Substitutions in a nanobody against a rhodanese-like protein from Listeria

Target, the Listeria rhodanese-like protein: MYPTITNEELEAALAEQPQIVLDVRETADFDEAHIDGAVNIPINELAAKYEQLDRTKPIYVICYLGGRSQIASDFLQTQGYQVTNVSGGMNNWQSETTSS

Starting nanobody, numbered sequentially along its chain: EVQLVESGGGLVQPGGSLRLSCAASGFTFSDRVMSWVRQAPGKGLEWVATITPDGDKTYYVDSVKGRFTISRDNAKKSLYLQMNSLRAEDTAVYYCARFPSAGDGYGTGGDELHRGQGTLVTVSS

A model of the two together, with the target as the first chain:
Amino acid sequence: MYPTITNEELEAALAEQPQIVLDVRETADFDEAHIDGAVNIPINELAAKYEQLDRTKPIYVICYLGGRSQIASDFLQTQGYQVTNVSGGMNNWQSETTSS
Amino acid sequence: EVQLVESGGGLVQPGGSLRLSCAASGFTFSDRVMSWVRQAPGKGLEWVATITPDGDKTYYVDSVKGRFTISRDNAKKSLYLQMNSLRAEDTAVYYCARFPSAGDGYGTGGDELHRGQGTLVTVSS
Repeated sequence: MYPTITNEELEAALAEQPQIVLDVRETADFDEAHIDGAVNIPINELAAKYEQLDRTKPIYVICYLGGRSQIASDFLQTQGYQVTNVSGGMNNWQSETTSS
Repeated sequence: EVQLVESGGGLVQPGGSLRLSCAASGFTFSDRVMSWVRQAPGKGLEWVATITPDGDKTYYVDSVKGRFTISRDNAKKSLYLQMNSLRAEDTAVYYCARFPSAGDGYGTGGDELHRGQGTLVTVSS
């Protein structure tokens, strides 16, 4: 129903224009290293907090290895969001990250 | 030790009903978002339903809306899935599930869904 892309495809999309990236990892992992500008909502908090996400724009969903992000994408799609799952996850992210 | 134990599965005809139960222990059940996921033979996990800690919001995959009801009893540390109007495509192993957090004693970086052994639901004429 929604597309799944690789880390390389996300990197290419970010190079073309700003994208909304939702990182559903635990905040401690996010704070250690994340894609600059990403929004962190841990998967366990997503049901309570998803409404703050911009419903009018595509959202790329990432976690560590792709498992949590796939379930988060299933959930968000049923709530009317346009989502894309990123299967490689932060474990395999080869580009720059920031800390917070 | 976190334990999730599913029960209530069985063989049922199309159009029938089943009620699944999940007994939770080893964590503060009332603080956690809980979910049901399922795995049909030879397929990956599919998210089915989610319920907030106090039970005030519920969410469902479109294929089960209007037929399945997730509920919880925090005093009994139990999660339920009432399944009505069952169809052959609902045949799967059903798992009671939560995602671990850093406070659960799991290391960072894991994607592992914490679930029990599952309970088999077979919908067949």

All structures and binding outcomes described here are computed predictions, not measurements.

1. The first candidate carries p.Phe99Leu in CDR3 and is a poorer predicted binder than the starting nanobody, which serves as the reference. Binder Phe99 rests against target Ile43, Arg68 and Ile71, and its backbone hydrogen-bonds to target Asn44. The leucine variant cannot be placed reliably. Leucine is still hydrophobic, but it may cover this helical surface less fully than an aromatic ring. Phe99 stays.

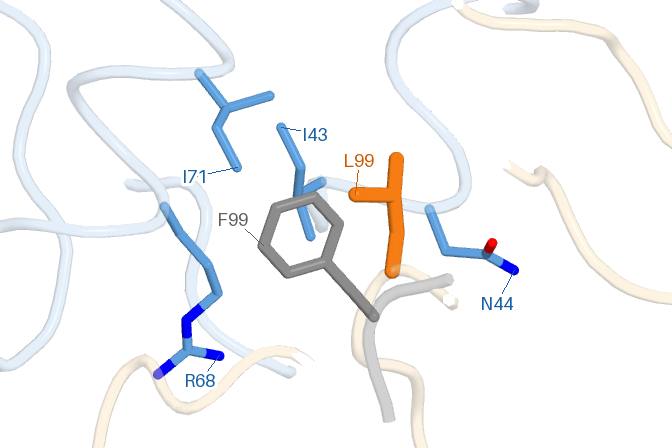
The p.Phe99Leu site, with the old side chain in gray, the new one in orange, and target Ile43, Asn44, Arg68 and Ile71 in blue. The close-ups each come from a single predicted structure, whose polar contacts are dashed; the text goes by what most predictions agree on, which may be fewer bonds.

2. Combining p.Tyr59Ala in CDR2 with p.Phe99Trp and p.Pro100Ala in CDR3 is predicted to weaken binding greatly. In the reference, Tyr59 hydrogen-bonds to the backbone of target Ala47 and lies against target Ala47, Tyr50, Phe75 and Gln79, while binder Pro100 grazes target Glu26 and Asn44. The alanines remove a broad contact surface and a backbone restraint, but with three changes and no dependable model, the loss cannot be assigned to any one. None is kept.

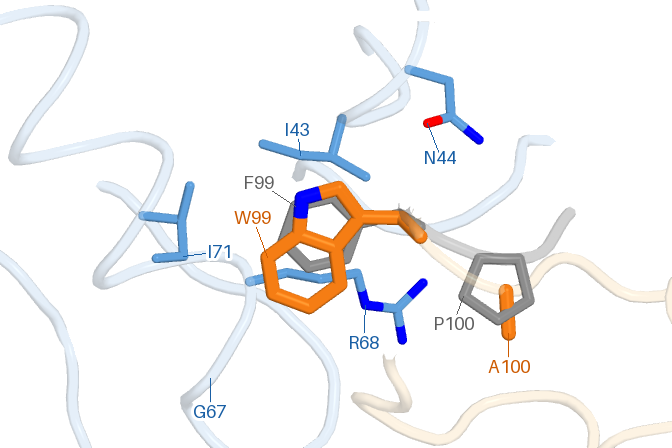
Substitutions p.Phe99Trp and p.Pro100Ala beside target Ile43, Asn44, Arg68 and Ile71.

3. The predicted effect of p.Asp111Thr in CDR3 is strongly negative. Binder Asp111 hydrogen-bonds to the backbone of target Leu65, Gly66 and Gly67 and forms a salt bridge with target Arg68. A carboxylate suits a run of backbone amides beside a positive charge. Neutral threonine probably cannot anchor the loop in this arrangement, although the candidate's own pose is uncertain. The reference is unchanged.

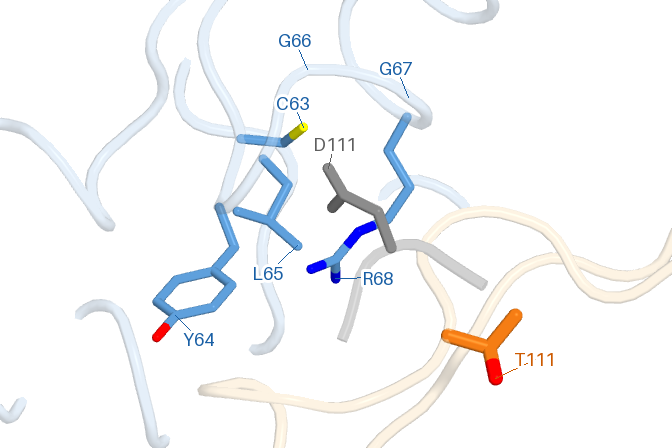
Substitution p.Asp111Thr beside the target segment from Cys63 to Arg68.

4. With p.Gly109Glu in CDR3, predicted binding is about the same. The glycine's backbone hydrogen bond to target Asp29 gives way to packing of the glutamate against target Tyr64, and binder Tyr59 loses its packing with target Ala47. The gain and losses appear to offset one another, and the substitution is not adopted.

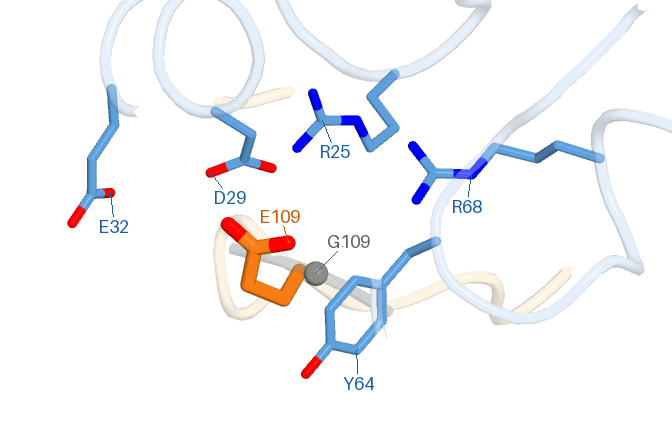
Substitution p.Gly109Glu with target Arg25, Asp29, Tyr64 and Arg68.

5. The candidate bearing p.Pro100Asp in CDR3 is a poorer predicted binder. Binder Pro100 makes only glancing contact with target Glu26 and Asn44, so its value may lie in shaping the loop. Aspartate frees the backbone and could also bring a negative charge near target Glu26, but no trustworthy structure is available to test either idea. Proline is retained.

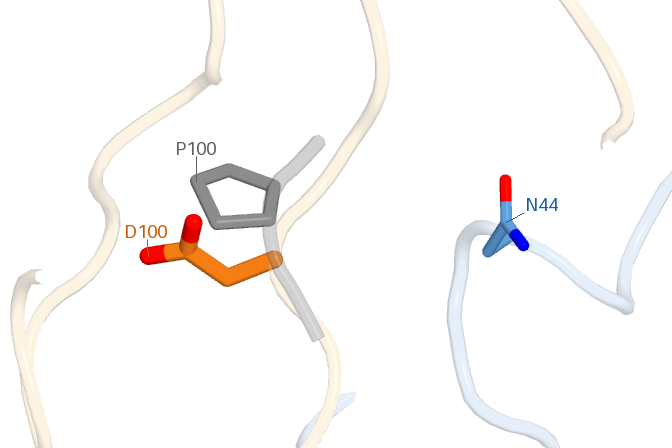
Substitution p.Pro100Asp next to target Asn44.

6. Together, the CDR3 substitutions p.Phe99Asn, p.Gly110Ser and p.Asp111Tyr are predicted to weaken binding sharply. All three original residues engage target Arg68: Phe99 by packing, Gly110 by a backbone hydrogen bond and Asp111 by a salt bridge. The candidate has no well-defined position on the target, plausibly because the hydrophobic contact and the charged anchor are disturbed at once. It is discarded.

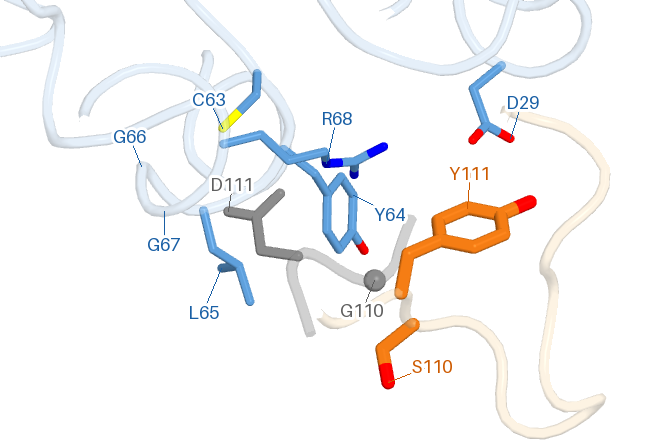
Substitutions p.Asp111Tyr and p.Gly110Ser, laid onto the reference pose, with target Asp29 and Cys63 to Arg68.

7. On its own, p.Phe99Trp is predicted to strengthen binding. Tryptophan keeps the contacts with target Ile43 and Ile71 and reaches target Phe75, giving up the packing on target Arg68 and the backbone bond to target Asn44. The nanobody shifts, bringing its Val33 against target Ala47, its Thr50 against target Phe75 and its Pro100 against target Ile43. In exchange, binder Trp47 leaves target Phe75, binder Tyr59 stops packing against target Ala47, and binder Gly110 loses its bond to target Arg68. The larger indole ring seems to span the hydrophobic patch well enough to outweigh these losses. This also suggests that candidate 2 suffers from one or both of its alanines. The Trp99 design becomes the reference.

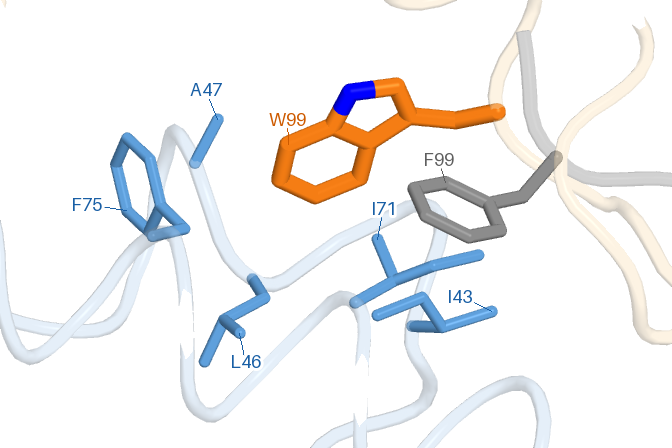
Substitution p.Phe99Trp, with the old binder laid onto the new pose, among target Ile43, Ala47, Ile71 and Phe75.

8. Introducing p.Glu112Arg into CDR3 gives a much poorer predicted binder. Binder Glu112 only brushes target Ile71, and the arginine variant yields no reliable complex, so the contacts do not explain the size of the loss. Reversing the charge in the neighborhood of target Arg68 may be unfavorable. Glu112 stays.

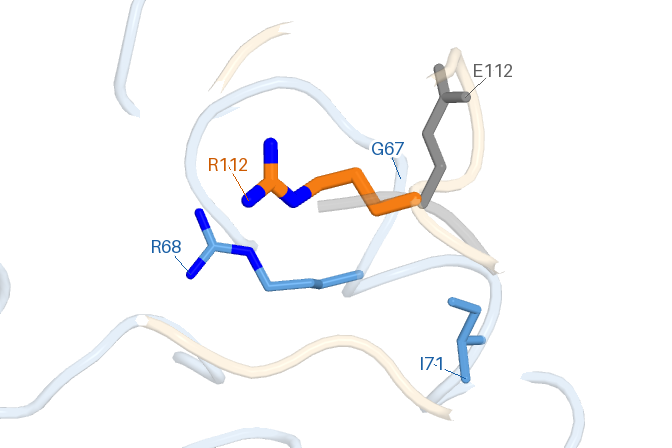
Substitution p.Glu112Arg, laid onto the reference pose, with target Gly67, Arg68 and Ile71.

9. The CDR2 substitution p.Thr50Met has a strongly negative predicted effect. Both side chains lie against target Phe75. Elsewhere, binder Asp111 gains contact with target Gly67 and binder Val33 loses contact with target Ala47. These small differences hardly account for the outcome, though the longer methionine may fit poorly where compact threonine suffices. The reference stands.

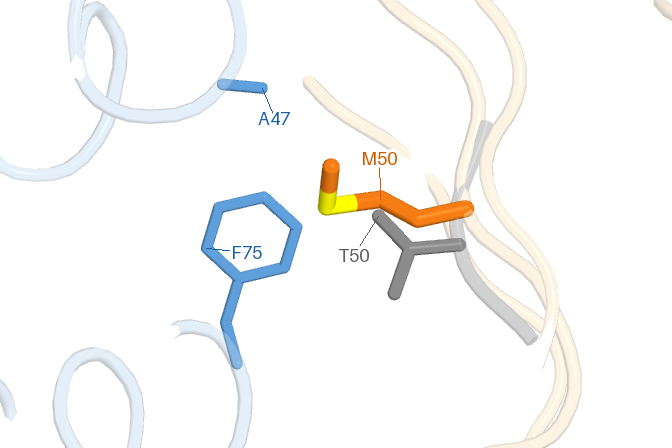
Substitution p.Thr50Met beside target Ala47 and Phe75.

10. In CDR3, p.Pro100Leu is predicted to weaken binding greatly. Pro100 of the reference now sits against target Ile43, Arg68 and Ile71. Leucine could in principle suit these neighbors, yet its placement is unresolved. Since aspartate also fares poorly here, proline's compact ring and restricted backbone probably matter more than hydrophobicity alone. Proline is again retained.

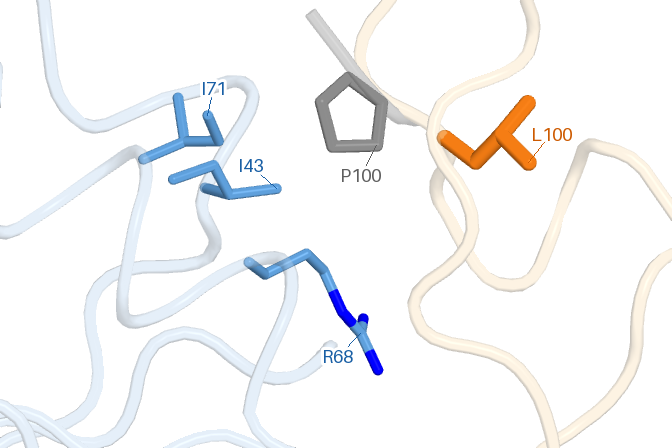
Substitution p.Pro100Leu among target Ile43, Arg68 and Ile71.

11. A candidate with p.Trp99Val, p.Ser101His and p.Ala102Arg, all in CDR3, is a far poorer predicted binder. In the reference, Ser101 hydrogen-bonds to target Asn44 and Ala102 touches target Glu26. Both become bulkier, while valine is probably too small to bridge target Ile43, Ile71 and Phe75 as tryptophan does. No convincing pose emerges, and the three effects cannot be separated. All are dropped.

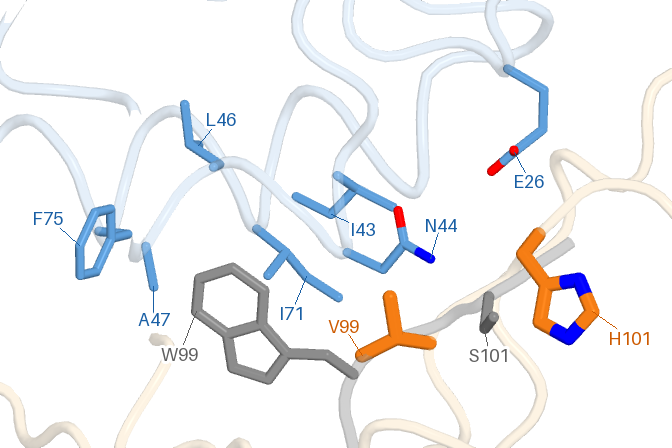
Substitutions p.Trp99Val and p.Ser101His with target Glu26, Ile43, Asn44, Ile71 and Phe75.

12. For the CDR3 combination p.Trp99Leu, p.Ala102Ser and p.Tyr106Pro, the predicted effect is strongly negative. Two aromatic contacts are removed: binder Trp99 on the hydrophobic patch, and binder Tyr106 on target Glu26 and Arg68. The new proline may also redirect the loop. The complex cannot be modelled with confidence, and although the result agrees with candidate 1, it does not isolate the leucine. The reference is kept.

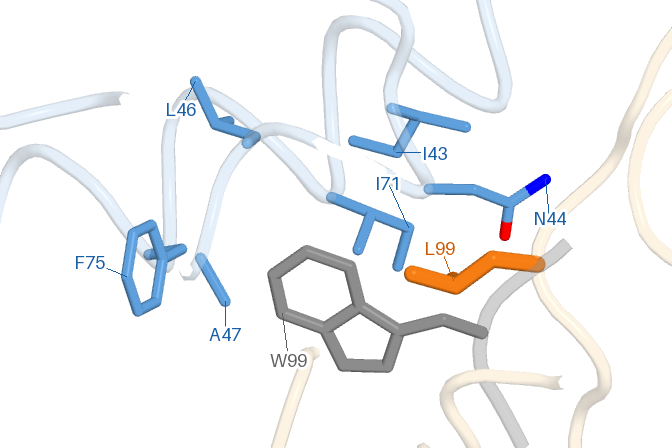
Substitution p.Trp99Leu with target Ile43, Asn44, Ile71 and Phe75.

13. For the CDR3 combination p.Ser101Thr, p.Gly110Pro and p.Asp111Ser, the predicted effect is strongly positive. Binder Thr101 trades the serine's hydrogen bond to target Asn44 for light contact with target Glu26, Asn44 and Arg68. Binder Pro110 grazes target Asp74, where glycine has no steady partner. Binder Ser111 makes no lasting contact, giving up the aspartate's packing and backbone bond with target Arg68. The pose shifts: binder Val33 leaves target Ala47 to pack against target Asn44 and hydrogen-bond to it through its own backbone, and framework Trp47 of the binder moves from target Ile71 and Asp74 to Thr78. The new side chains touch too little to explain the gain, which may come from a reshaped loop, and none can be credited alone. Asp111 already lacks its original salt bridge in the Trp99 design, perhaps making it more dispensable than in candidate 3. All three substitutions enter the reference.

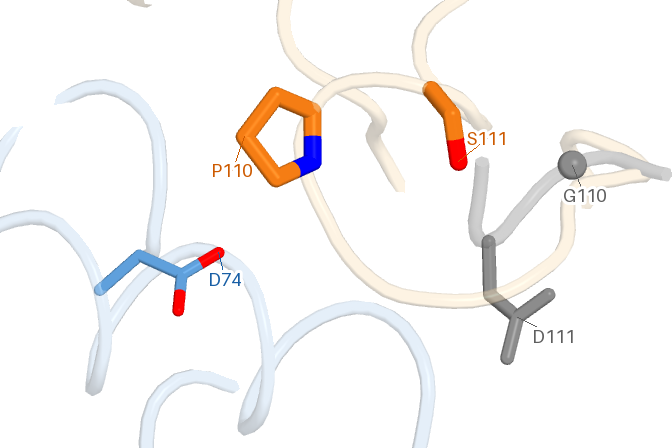
Substitutions p.Asp111Ser and p.Gly110Pro, with the old binder laid onto the new pose, near target Asp74.

14. Adding p.Ala102Ile, p.Gly109Tyr and p.Leu113Phe to CDR3 produces a much poorer predicted binder. In the reference, Ala102 skims target Glu26 and Arg68, Gly109 skims target Gln70, Ile71 and Asp74, and Leu113 rests on target Ile71. Every replacement is larger, so crowding is a plausible cause, but the candidate has no dependable pose in which to locate it. None is carried forward.

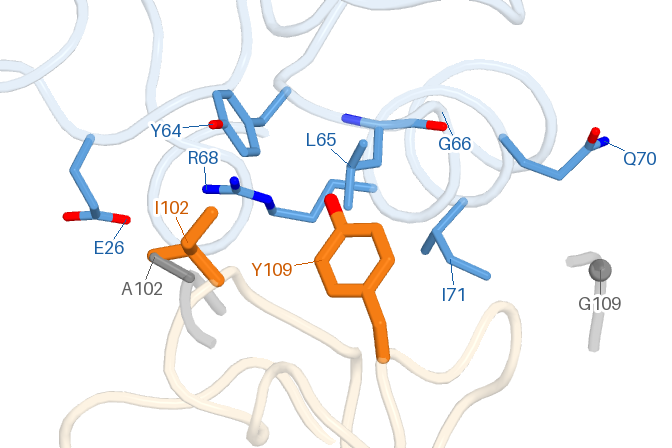
Substitutions p.Gly109Tyr and p.Ala102Ile, laid onto the reference pose, with target Glu26, Arg68, Gln70 and Ile71.

15. The CDR3 substitution p.Leu113Tyr leaves predicted binding essentially unchanged. Tyrosine lies against target Ile71 as leucine does, and binder Tyr106 gains a contact with target Leu65. The position thus appears to accept an aromatic ring, which hints that the loss in candidate 14 arises at binder position 102 or 109. The reference keeps Leu113.

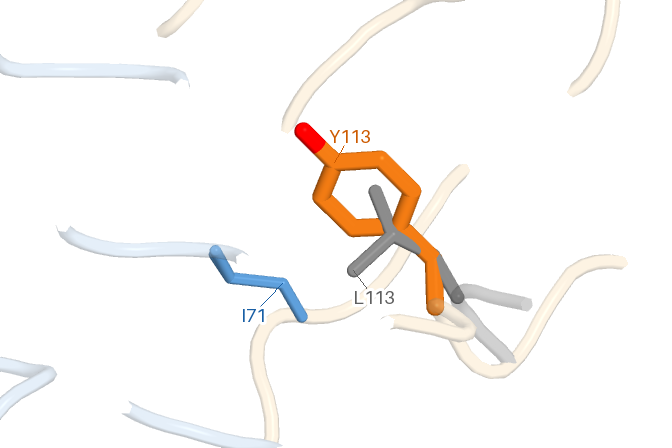
Substitution p.Leu113Tyr next to target Ile71.

16. Changing all three CDRs with p.Arg32Tyr, p.Thr52Lys and p.Ala102Leu is predicted to weaken binding severely. Binder Arg32 in CDR1 lightly touches target Asn44, and binder Thr52 in CDR2 fits against target Ala47 and Ala48. A long, charged lysine may be ill suited to that small nonpolar surface, and leucine adds bulk near target Glu26 and Arg68. With three changes and an uncertain pose, the cause stays open. The candidate is set aside.

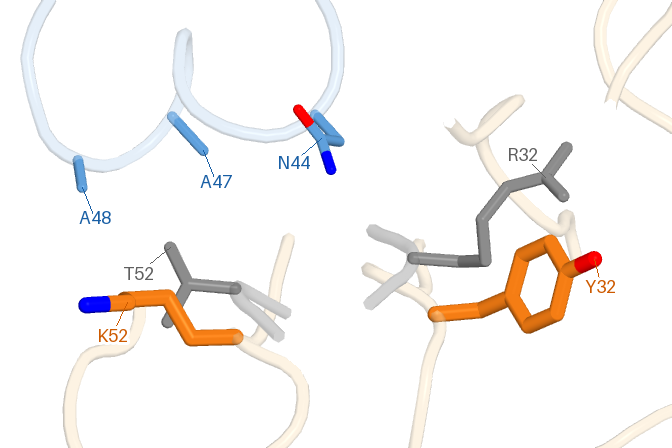
Substitutions p.Thr52Lys and p.Arg32Tyr with target Asn44, Ala47 and Ala48.

17. The candidate with p.Arg32Tyr in CDR1 and p.Ala102Lys and p.Thr108Asp in CDR3 is a far poorer predicted binder. Its Tyr32 has no steady partner, and its Asp108 only grazes target Leu65, whereas threonine rests on target Gln70. Binder Lys102 does pack against target Glu26, and binder Trp47 regains target Asp74. However, binder Val33 and Pro100 both lose their backbone hydrogen bonds to target Asn44, which may outweigh those gains. The reference is unchanged.

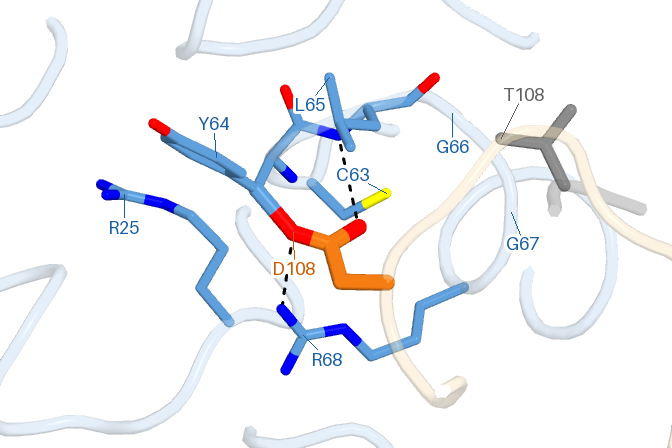
Substitution p.Thr108Asp, with the old binder laid onto the new pose, near target Arg25 and Cys63 to Arg68.

18. Taken alone, p.Arg32His in CDR1 has a strongly negative predicted effect. Histidine, like arginine, makes only slight contact with target Asn44, and the one loss elsewhere is the packing of binder Tyr59 against target Gln79. The contacts do not explain so large a change. Arginine's charge or length may help indirectly, and it is retained.

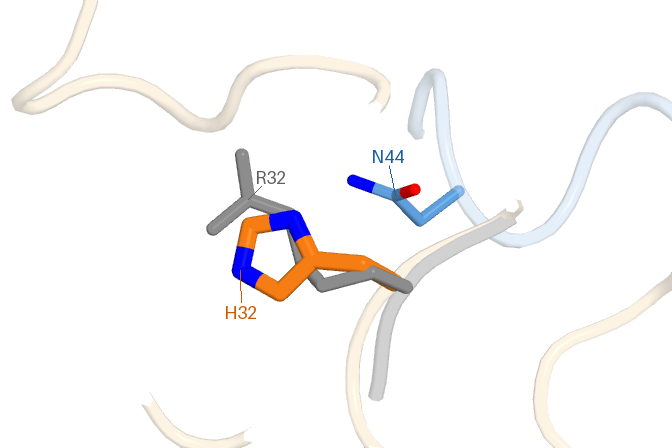
Substitution p.Arg32His beside target Asn44.

19. Joining p.Arg32Tyr in CDR1 to p.Thr101His and p.Tyr106Leu in CDR3 is predicted to weaken binding greatly. Binder His101 presses against target Asn44, but Tyr32 and Leu106 find no steady partners, so the packing of binder Tyr106 on target Gly67 and Arg68 is lost. In the shifted pose, binder Pro100 meets target Ile43 and binder Ala102 meets target Glu26, while binder Thr52 leaves target Ala48. As in candidate 17, the backbone bonds from binder Val33 and Pro100 to target Asn44 disappear, suggesting that extra packing does not readily replace them. The substitutions are not kept.

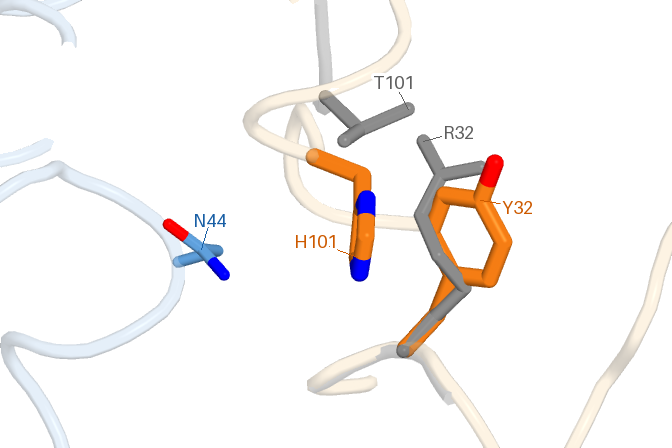
Substitutions p.Thr101His and p.Arg32Tyr, with the old binder laid onto the new pose, near target Asn44.

The best design overall is candidate 13. It carries p.Phe99Trp, p.Ser101Thr, p.Gly110Pro and p.Asp111Ser, has a confidently modelled interface, and is a far better predicted binder than the starting nanobody.

Final sequence: EVQLVESGGGLVQPGGSLRLSCAASGFTFSDRVMSWVRQAPGKGLEWVATITPDGDKTYYVDSVKGRFTISRDNAKKSLYLQMNSLRAEDTAVYYCARWPTAGDGYGTGPSELHRGQGTLVTVSS

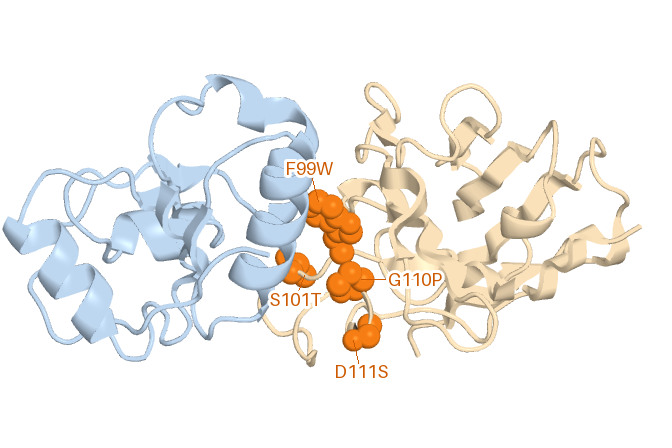
The whole final complex, with the target in pale blue, the binder in pale orange and the side chains that differ from the start as orange spheres.

The predictions favor a binder that covers the target's hydrophobic patch of Ile43, Ile71 and Phe75 with a large aromatic side chain at position 99, where tryptophan is the best of those tried. They favor proline beside it at position 100, with the backbones of binder Pro100 and Val33 both hydrogen-bonded to target Asn44. Binder Thr101, Pro110 and Ser111 are favored as a set, possibly for the loop shape they produce.

Around this center, the modelled interface uses aromatic residues for broad packing: binder Tyr59 on target Tyr50, Phe75 and Gln79, binder Tyr106 on target Gly67 and Arg68, and binder Trp47 on target Thr78. Compact binder residues Thr52 and Thr108 meet the target's Ala47–Ala48 pair and Gln70, respectively, and binder Lys57 forms a salt bridge with target Glu51. At binder position 113, either leucine or tyrosine serves against target Ile71.

In the binder, the predictions argue against shrinking residue 99, replacing Pro100, lengthening Thr50 to methionine, reversing the charge of Glu112 or exchanging Arg32 for histidine. Larger residues at position 102 also warrant caution, although they are tested only in combinations. A residue that scarcely touches this target is not necessarily free to change.